How does a binder grip a surface covered mostly in charged and polar side chains? The target, a ferritin-like protein from Lactobacillus iners, offers a largely helical site where acids, bases and amides surround a few greasy groups. All those polar groups are comfortable in water, so a binder has to compensate for the water it displaces.

Target sequence: MKYPKTKEILNEAVADLIKLHLVVHQHHWYMRGERFLKLHPYLDEVMDELSEQLDLAAERIVILDGNPCSSLKEVLEKSKIKESEGDYNLTINERFSIIVDDLRQLRDLYQKGIRISAEEGDDSTNDMLILFNTSVEKRIWMMSAELDQAPKNDD

Starting binder, a nanobody: QVQLVETGGGLVQAGGSLRLSCAASGSIDDILLMGWFRQAPGKEREFVATISRYDGYAYYADSVKGRFTISRDNGKNMVYLQMHSLKPEDTAIYYCAALDNHDFRDVNAVTYWGQGTQVTVSS

Every structure and binding effect described here is a computational prediction, not a measurement. Residues are numbered sequentially along each chain, without an antibody numbering scheme. All edits are in the binder, and each mutant is built from and compared with the best design so far.

### Position 103

Q: Does binding survive D103->N intact?

A: No, it is predicted to weaken. Binder D103, in CDR3, hydrogen-bonds to S84 in a target loop. Asparagine is similar in shape but neutral, and swaps an acceptor oxygen for a donor group, which may suit this spot less well. The mutant has no reliable pose in which to check that, and the starting design stays.

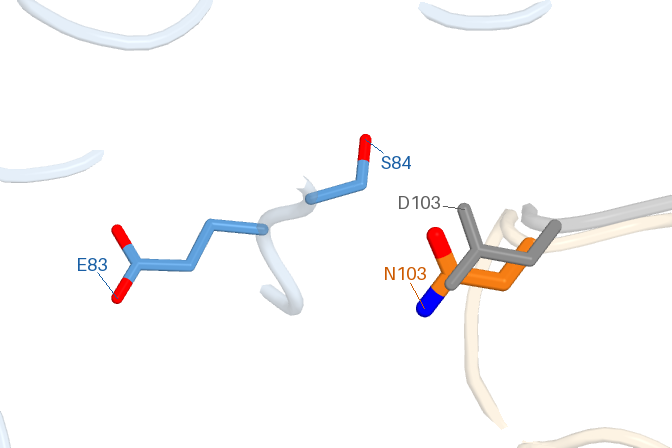
D103->N beside target E83 and S84, with the old side chain gray, the new one orange and target residues blue. In every panel, a dashed line is a polar contact in that particular model; the text follows the consensus of the predictions, so the two can differ.

### Position 52

Q: Does S52->G strengthen the binder's hold on the target?

A: No, predicted binding gets far weaker. Binder S52, in CDR2, hydrogen-bonds to D101 on a target helix. Glycine removes the side chain and makes the backbone more flexible, and either could explain why the complex is no longer modelled with confidence. The edit is dropped.

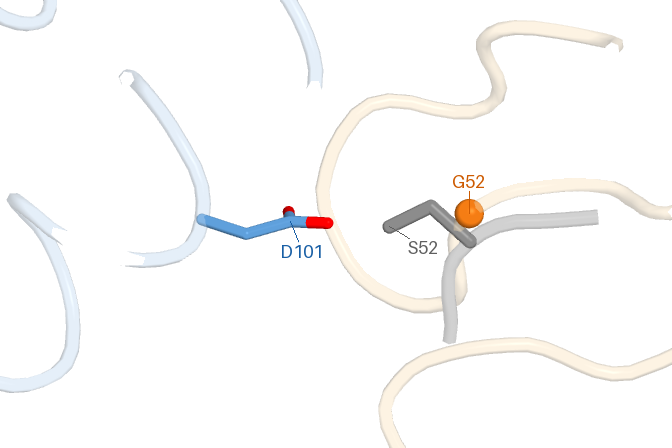
S52->G near target D101.

### Positions 32 and 59

Q: Do L32->G and Y59->N compromise recognition of the target?

A: Yes, predicted recognition is badly compromised. Binder L32, in CDR1, only grazes target Q105, while Y59, in CDR2, rests against target E94 and hydrogen-bonds to target S97. Losing the ring looks the greater sacrifice, but the edits come together and yield no dependable pose. Neither is kept.

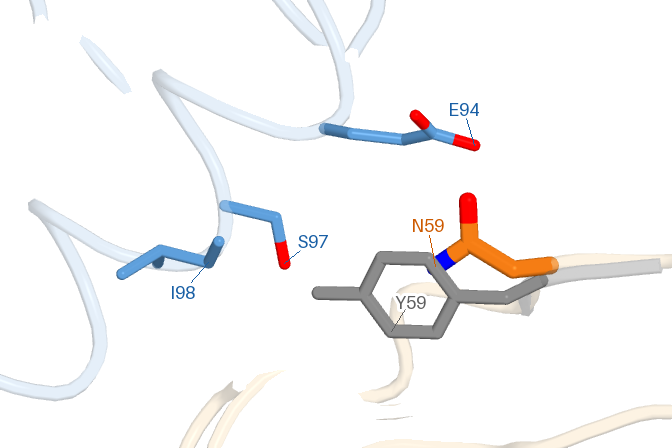
Y59->N overlaid on the earlier design's pose, with target E94, S97 and I98.

### Positions 33 and 103

Q: Does binding survive L33->G and D103->N intact?

A: No, it is predicted to weaken greatly, and both edits are discarded. Binder L33, in CDR1, makes only glancing contact with target D101, and D103 supplies the bond to target S84. No convincing pose emerges. The drop exceeds that of D103->N alone, so the leucine may support the binder's loops in a way its target contact does not reveal.

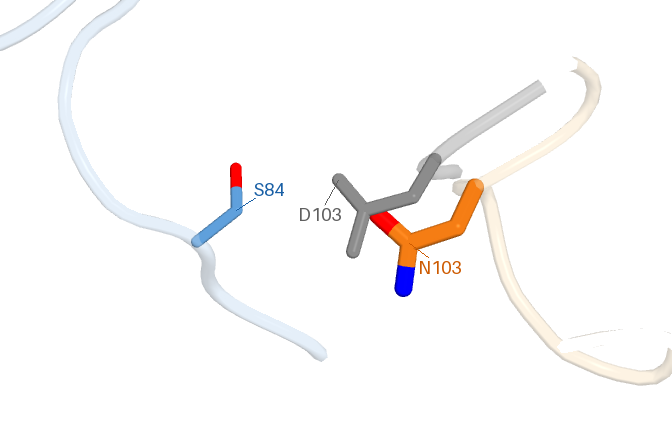
D103->N next to target S84.

### Positions 32, 52 and 104

Q: Do L32->K, S52->F and F104->M strengthen the binder's hold?

A: Yes, predicted binding becomes far stronger. Binder K32 hydrogen-bonds to target Q105, which leucine only brushed. F52 gives up serine's hydrogen bond and lies against target S97, I98 and D101. In CDR3, M104 keeps phenylalanine's contact with target E94 and trades target L90 for I98. Two nonpolar side chains now meet that isoleucine, plausibly shielding it from water.

The pose also shifts. Binder D55 gains a salt bridge to target R104, binder Y57 leaves target N93 and E94 for S144 and Q149, and binder R105 loses its salt bridge to target D87. No single edit can take the credit, and all three are carried forward.

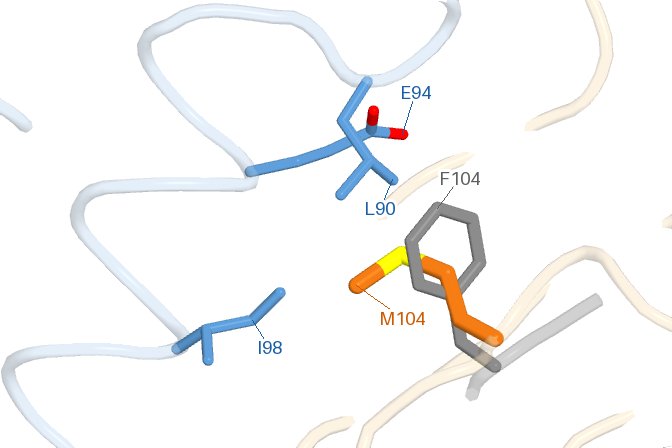
F104->M among target L90, E94 and I98.

### Positions 57 and 100

Q: Do Y57->V and D100->E compromise recognition?

A: No, recognition is predicted to improve. Binder Y57, in CDR2, touches target S97, L147 and Q149 and hydrogen-bonds to S144, whereas valine keeps only Q149. In CDR3, binder D100's salt bridge to target K82 dwindles to a faint contact with E100. These losses do not explain a gain. Binder D55 is no longer close to the like-charged target D101, however, so relieved repulsion may contribute. Both edits are kept.

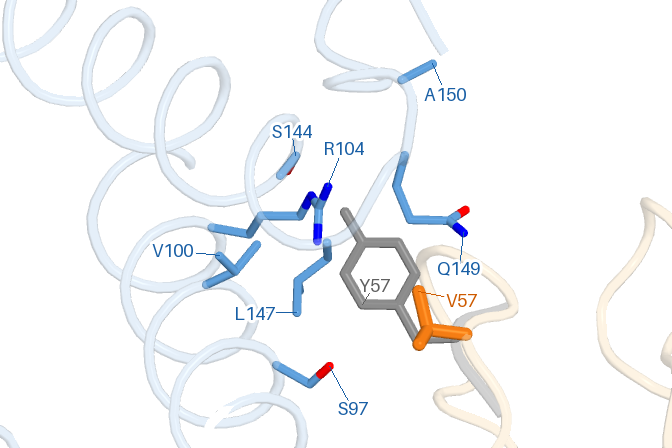
Y57->V with nearby target residues, including S97, S144, L147 and Q149.

### Positions 57 and 100 again

Q: Does binding survive V57->T and E100->R intact?

A: No, it is expected to weaken sharply. Threonine puts a hydroxyl in place of a methyl where binder V57 meets target Q149. Arginine reverses the charge at binder position 100, near the positive target K82. Repulsion is a reasonable guess, but there is no trustworthy pose and neither edit is tested alone. V57 and E100 stay.

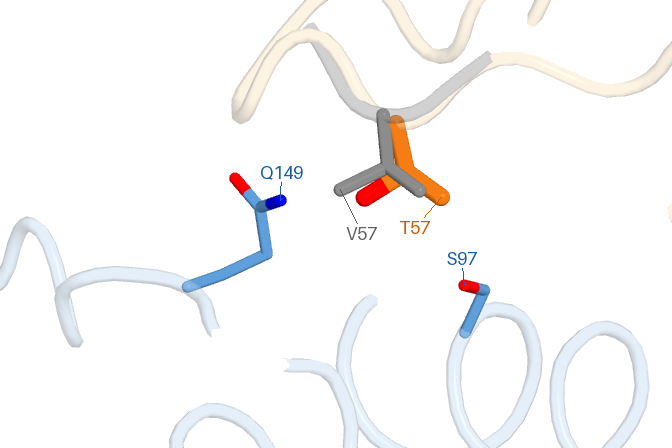
V57->T overlaid on the earlier design's pose, with target S97 and Q149.

### Position 52 again

Q: Does F52->S strengthen the binder's hold?

A: No, predicted binding gets much weaker, and no clear pose is found. Serine cannot cover target S97, I98 and D101 as the ring does. This lone reversal shows that the best design so far depends on F52, probably for that broad packing, so it is retained.

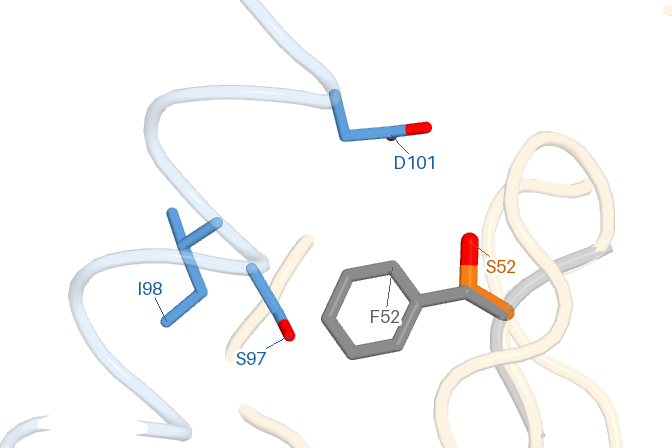
F52->S overlaid on the earlier design's pose, with target S97, I98 and D101.

### Positions 52, 54 and 59

Q: Do F52->L, Y54->F and Y59->T compromise recognition?

A: Yes, modelled recognition suffers greatly. Binder L52 reaches target S97 but not I98 or D101, while F54, in CDR2, leans on target R104 as tyrosine does. In the best design so far, binder Y59 lies along target N93, E94 and S97, hydrogen-bonding to the N93 backbone and to S97. T59 offers just a hydrogen bond to target E94, and binder V57 loses target Q149. The smaller side chains seem to leave too much helix uncovered, and none of the edits is kept.

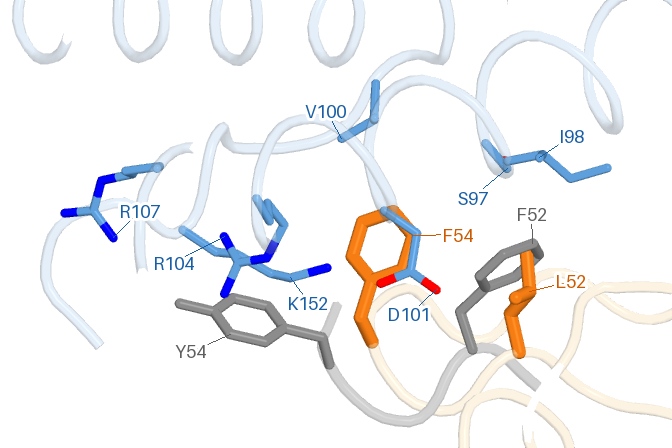
Y54->F and F52->L with target residues including S97, I98, D101 and R104.

### Position 59

Q: Does binding survive Y59->T alone intact?

A: No, the prediction is far weaker binding. Threonine again replaces tyrosine's packing and hydrogen bonds with a bond to target E94, and the rest of CDR2 changes partners. Binder D55 loses target R104 and K152, and binder V57 loses target Q149. New hydrogen bonds, from binder Y54 to target K152 and from D55 to target S97 and Q149, do not compensate. Y59 appears to anchor the loop, and it stays.

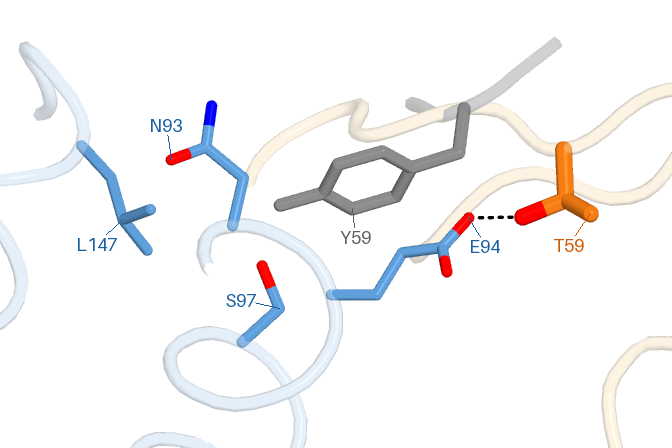
Y59->T beside target N93, E94, S97 and L147.

### Positions 32 and 102

Q: Do K32->Y and H102->M strengthen the binder's hold?

A: No, computed binding falls steeply. Binder K32 hydrogen-bonds to target Q105, while H102, in CDR3, sits against target I98 and D101 and hydrogen-bonds to the latter. Methionine cannot donate that bond, and tyrosine is bulkier and stiffer than lysine. Without a credible pose, either could be responsible, and both edits are set aside.

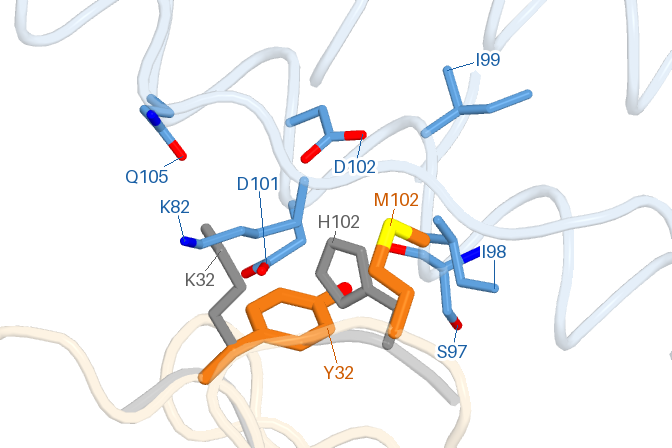
K32->Y and H102->M overlaid on the earlier design's pose, with target residues including I98, D101 and Q105.

### Positions 54, 55 and 59

Q: Do Y54->F, D55->N and Y59->F compromise recognition?

A: Yes, predicted recognition is severely compromised. Binder F54 spreads from target R104 onto S97, V100 and D101, and binder M104 picks up target L90. But N55 merely rests on target Q149, without aspartate's salt bridge to R104 or its backbone hydrogen bond to K152. F59 touches only target E94 and loses tyrosine's hydrogen bonds. The extra packing apparently cannot replace these polar links, so the best design so far stands.

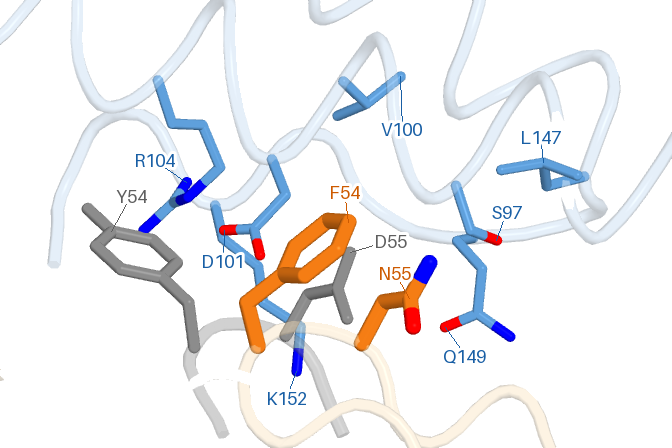
Y54->F and D55->N with target residues including V100, D101, R104, Q149 and K152.

### Position 54

Q: Does binding survive Y54->R intact?

A: Yes, and it is predicted to improve. Binder Y54 simply packs against target R104. Arginine keeps that contact, adds target Q105 and forms salt bridges with target D101 and D108. Those acids lie about two helical turns apart, and a long side chain with a broad, positive tip is well suited to reach both. Binder framework residue R72 also no longer sits near the like-charged target K152. The edit is carried forward.

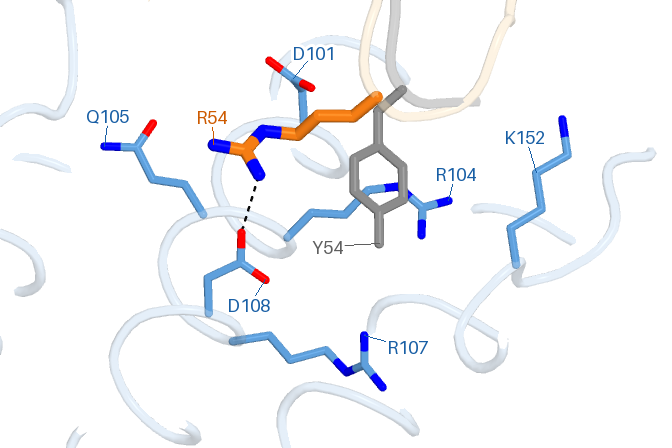
Y54->R with target residues including D101, R104, Q105 and D108.

### Positions 54, 55 and 103

Q: Do R54->G, D55->E and D103->R strengthen the binder's hold?

A: No, expected binding is far weaker, with no settled pose. Glycine removes the side chain that bridges target D101 and D108. Glutamate lengthens the acid paired with target R104, and arginine puts a large positive group where binder D103 meets target S84. The effects cannot be separated, and all three edits are dropped.

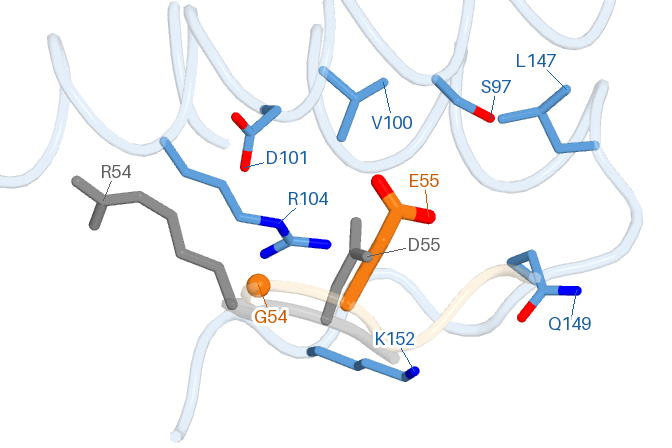
D55->E and R54->G with target residues including D101, R104 and K152.

### Positions 103, 106 and 111

Q: Do D103->S, D106->N and T111->N compromise recognition?

A: No, predicted recognition is about the same. Binder S103 only skims target S84, losing aspartate's hydrogen bond, while CDR3 positions 106 and 111 have no lasting target contact before or after. In this setting, neither that bond nor the charge at 103 seems essential, so the earlier cost of D103->N may be specific to asparagine or to the starting design. With no gain, the edits are not kept.

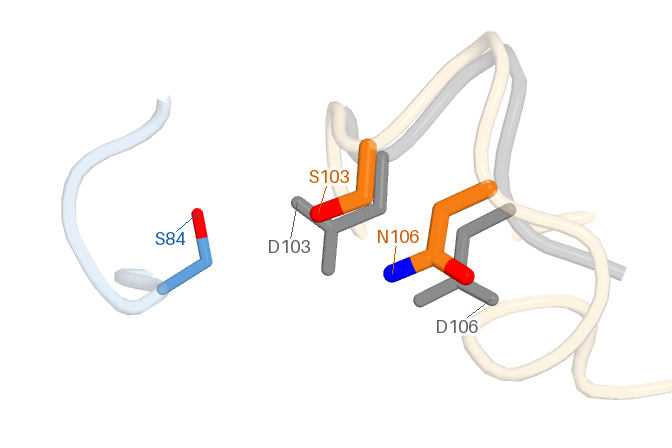
D103->S and D106->N, with target S84.

### Positions 54 and 105

Q: Does binding survive R54->K and R105->D intact?

A: No, it is predicted to weaken a great deal. Lysine keeps the charge of binder R54, but its smaller tip may not span target D101 and D108. Binder R105, in CDR3, forms a salt bridge with target E94 in the best design so far, so aspartate would set acid against acid. No firm pose is available to apportion the loss, and both arginines stay.

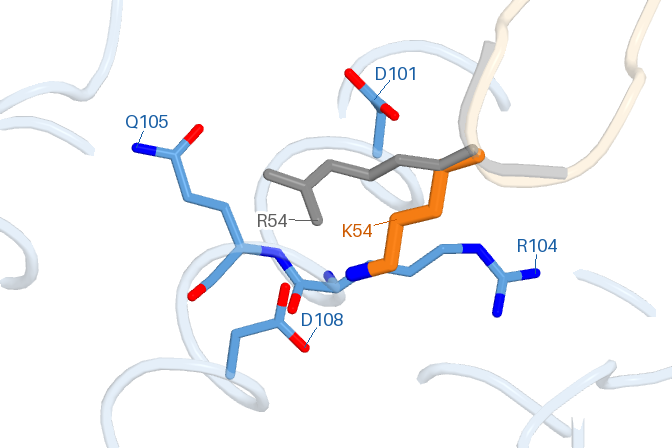
R54->K overlaid on the earlier design's pose, with target D101, R104, Q105 and D108.

### What this target wants

The best design overall is the Y54->R mutant, which also carries L32->K, S52->F, Y57->V, D100->E and F104->M. Its interface is modelled with confidence, and it is predicted to bind far better than the starting design.

Final sequence: QVQLVETGGGLVQAGGSLRLSCAASGSIDDIKLMGWFRQAPGKEREFVATIFRRDGVAYYADSVKGRFTISRDNGKNMVYLQMHSLKPEDTAIYYCAALENHDMRDVNAVTYWGQGTQVTVSS

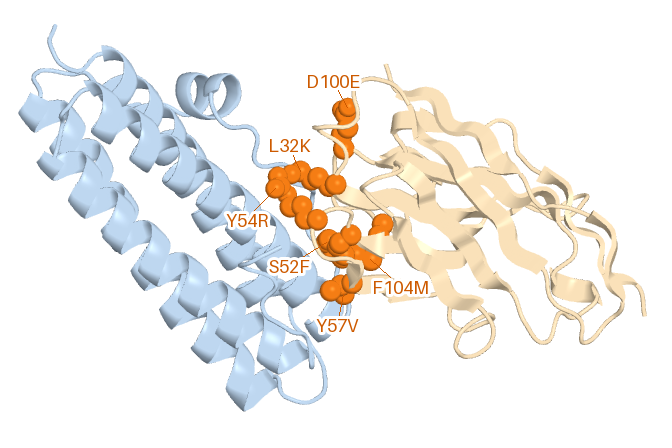
The whole final complex, with the target pale blue, the binder pale orange and side chains that differ from the start as orange spheres.

The predictions favor broad packing along the target helix from N93 to D108, combined with matched charges. Single edits give the clearest support to three binder CDR2 residues: an aromatic F52 over target S97, I98 and D101; Y59 packing and hydrogen-bonding around target N93 to S97; and R54 spanning target D101 and D108.

With less direct evidence, they favor an acid at binder 55 for target R104, a base at binder 105 for target E94, and hydrogen-bond donors at binder 32 and 102 for target Q105 and D101. Nonpolar M104 covers target I98, and a compact V57 suffices beside target Q149. Binder positions 103, 106 and 111 tolerate at least one set of neutral polar replacements.

The predictions argue against shrinking the rings at binder 52 and 59, trading polar links for packing alone, and introducing glycine into these loops. Charge reversals near the target's charged residues also look risky, though they are tested only alongside other edits.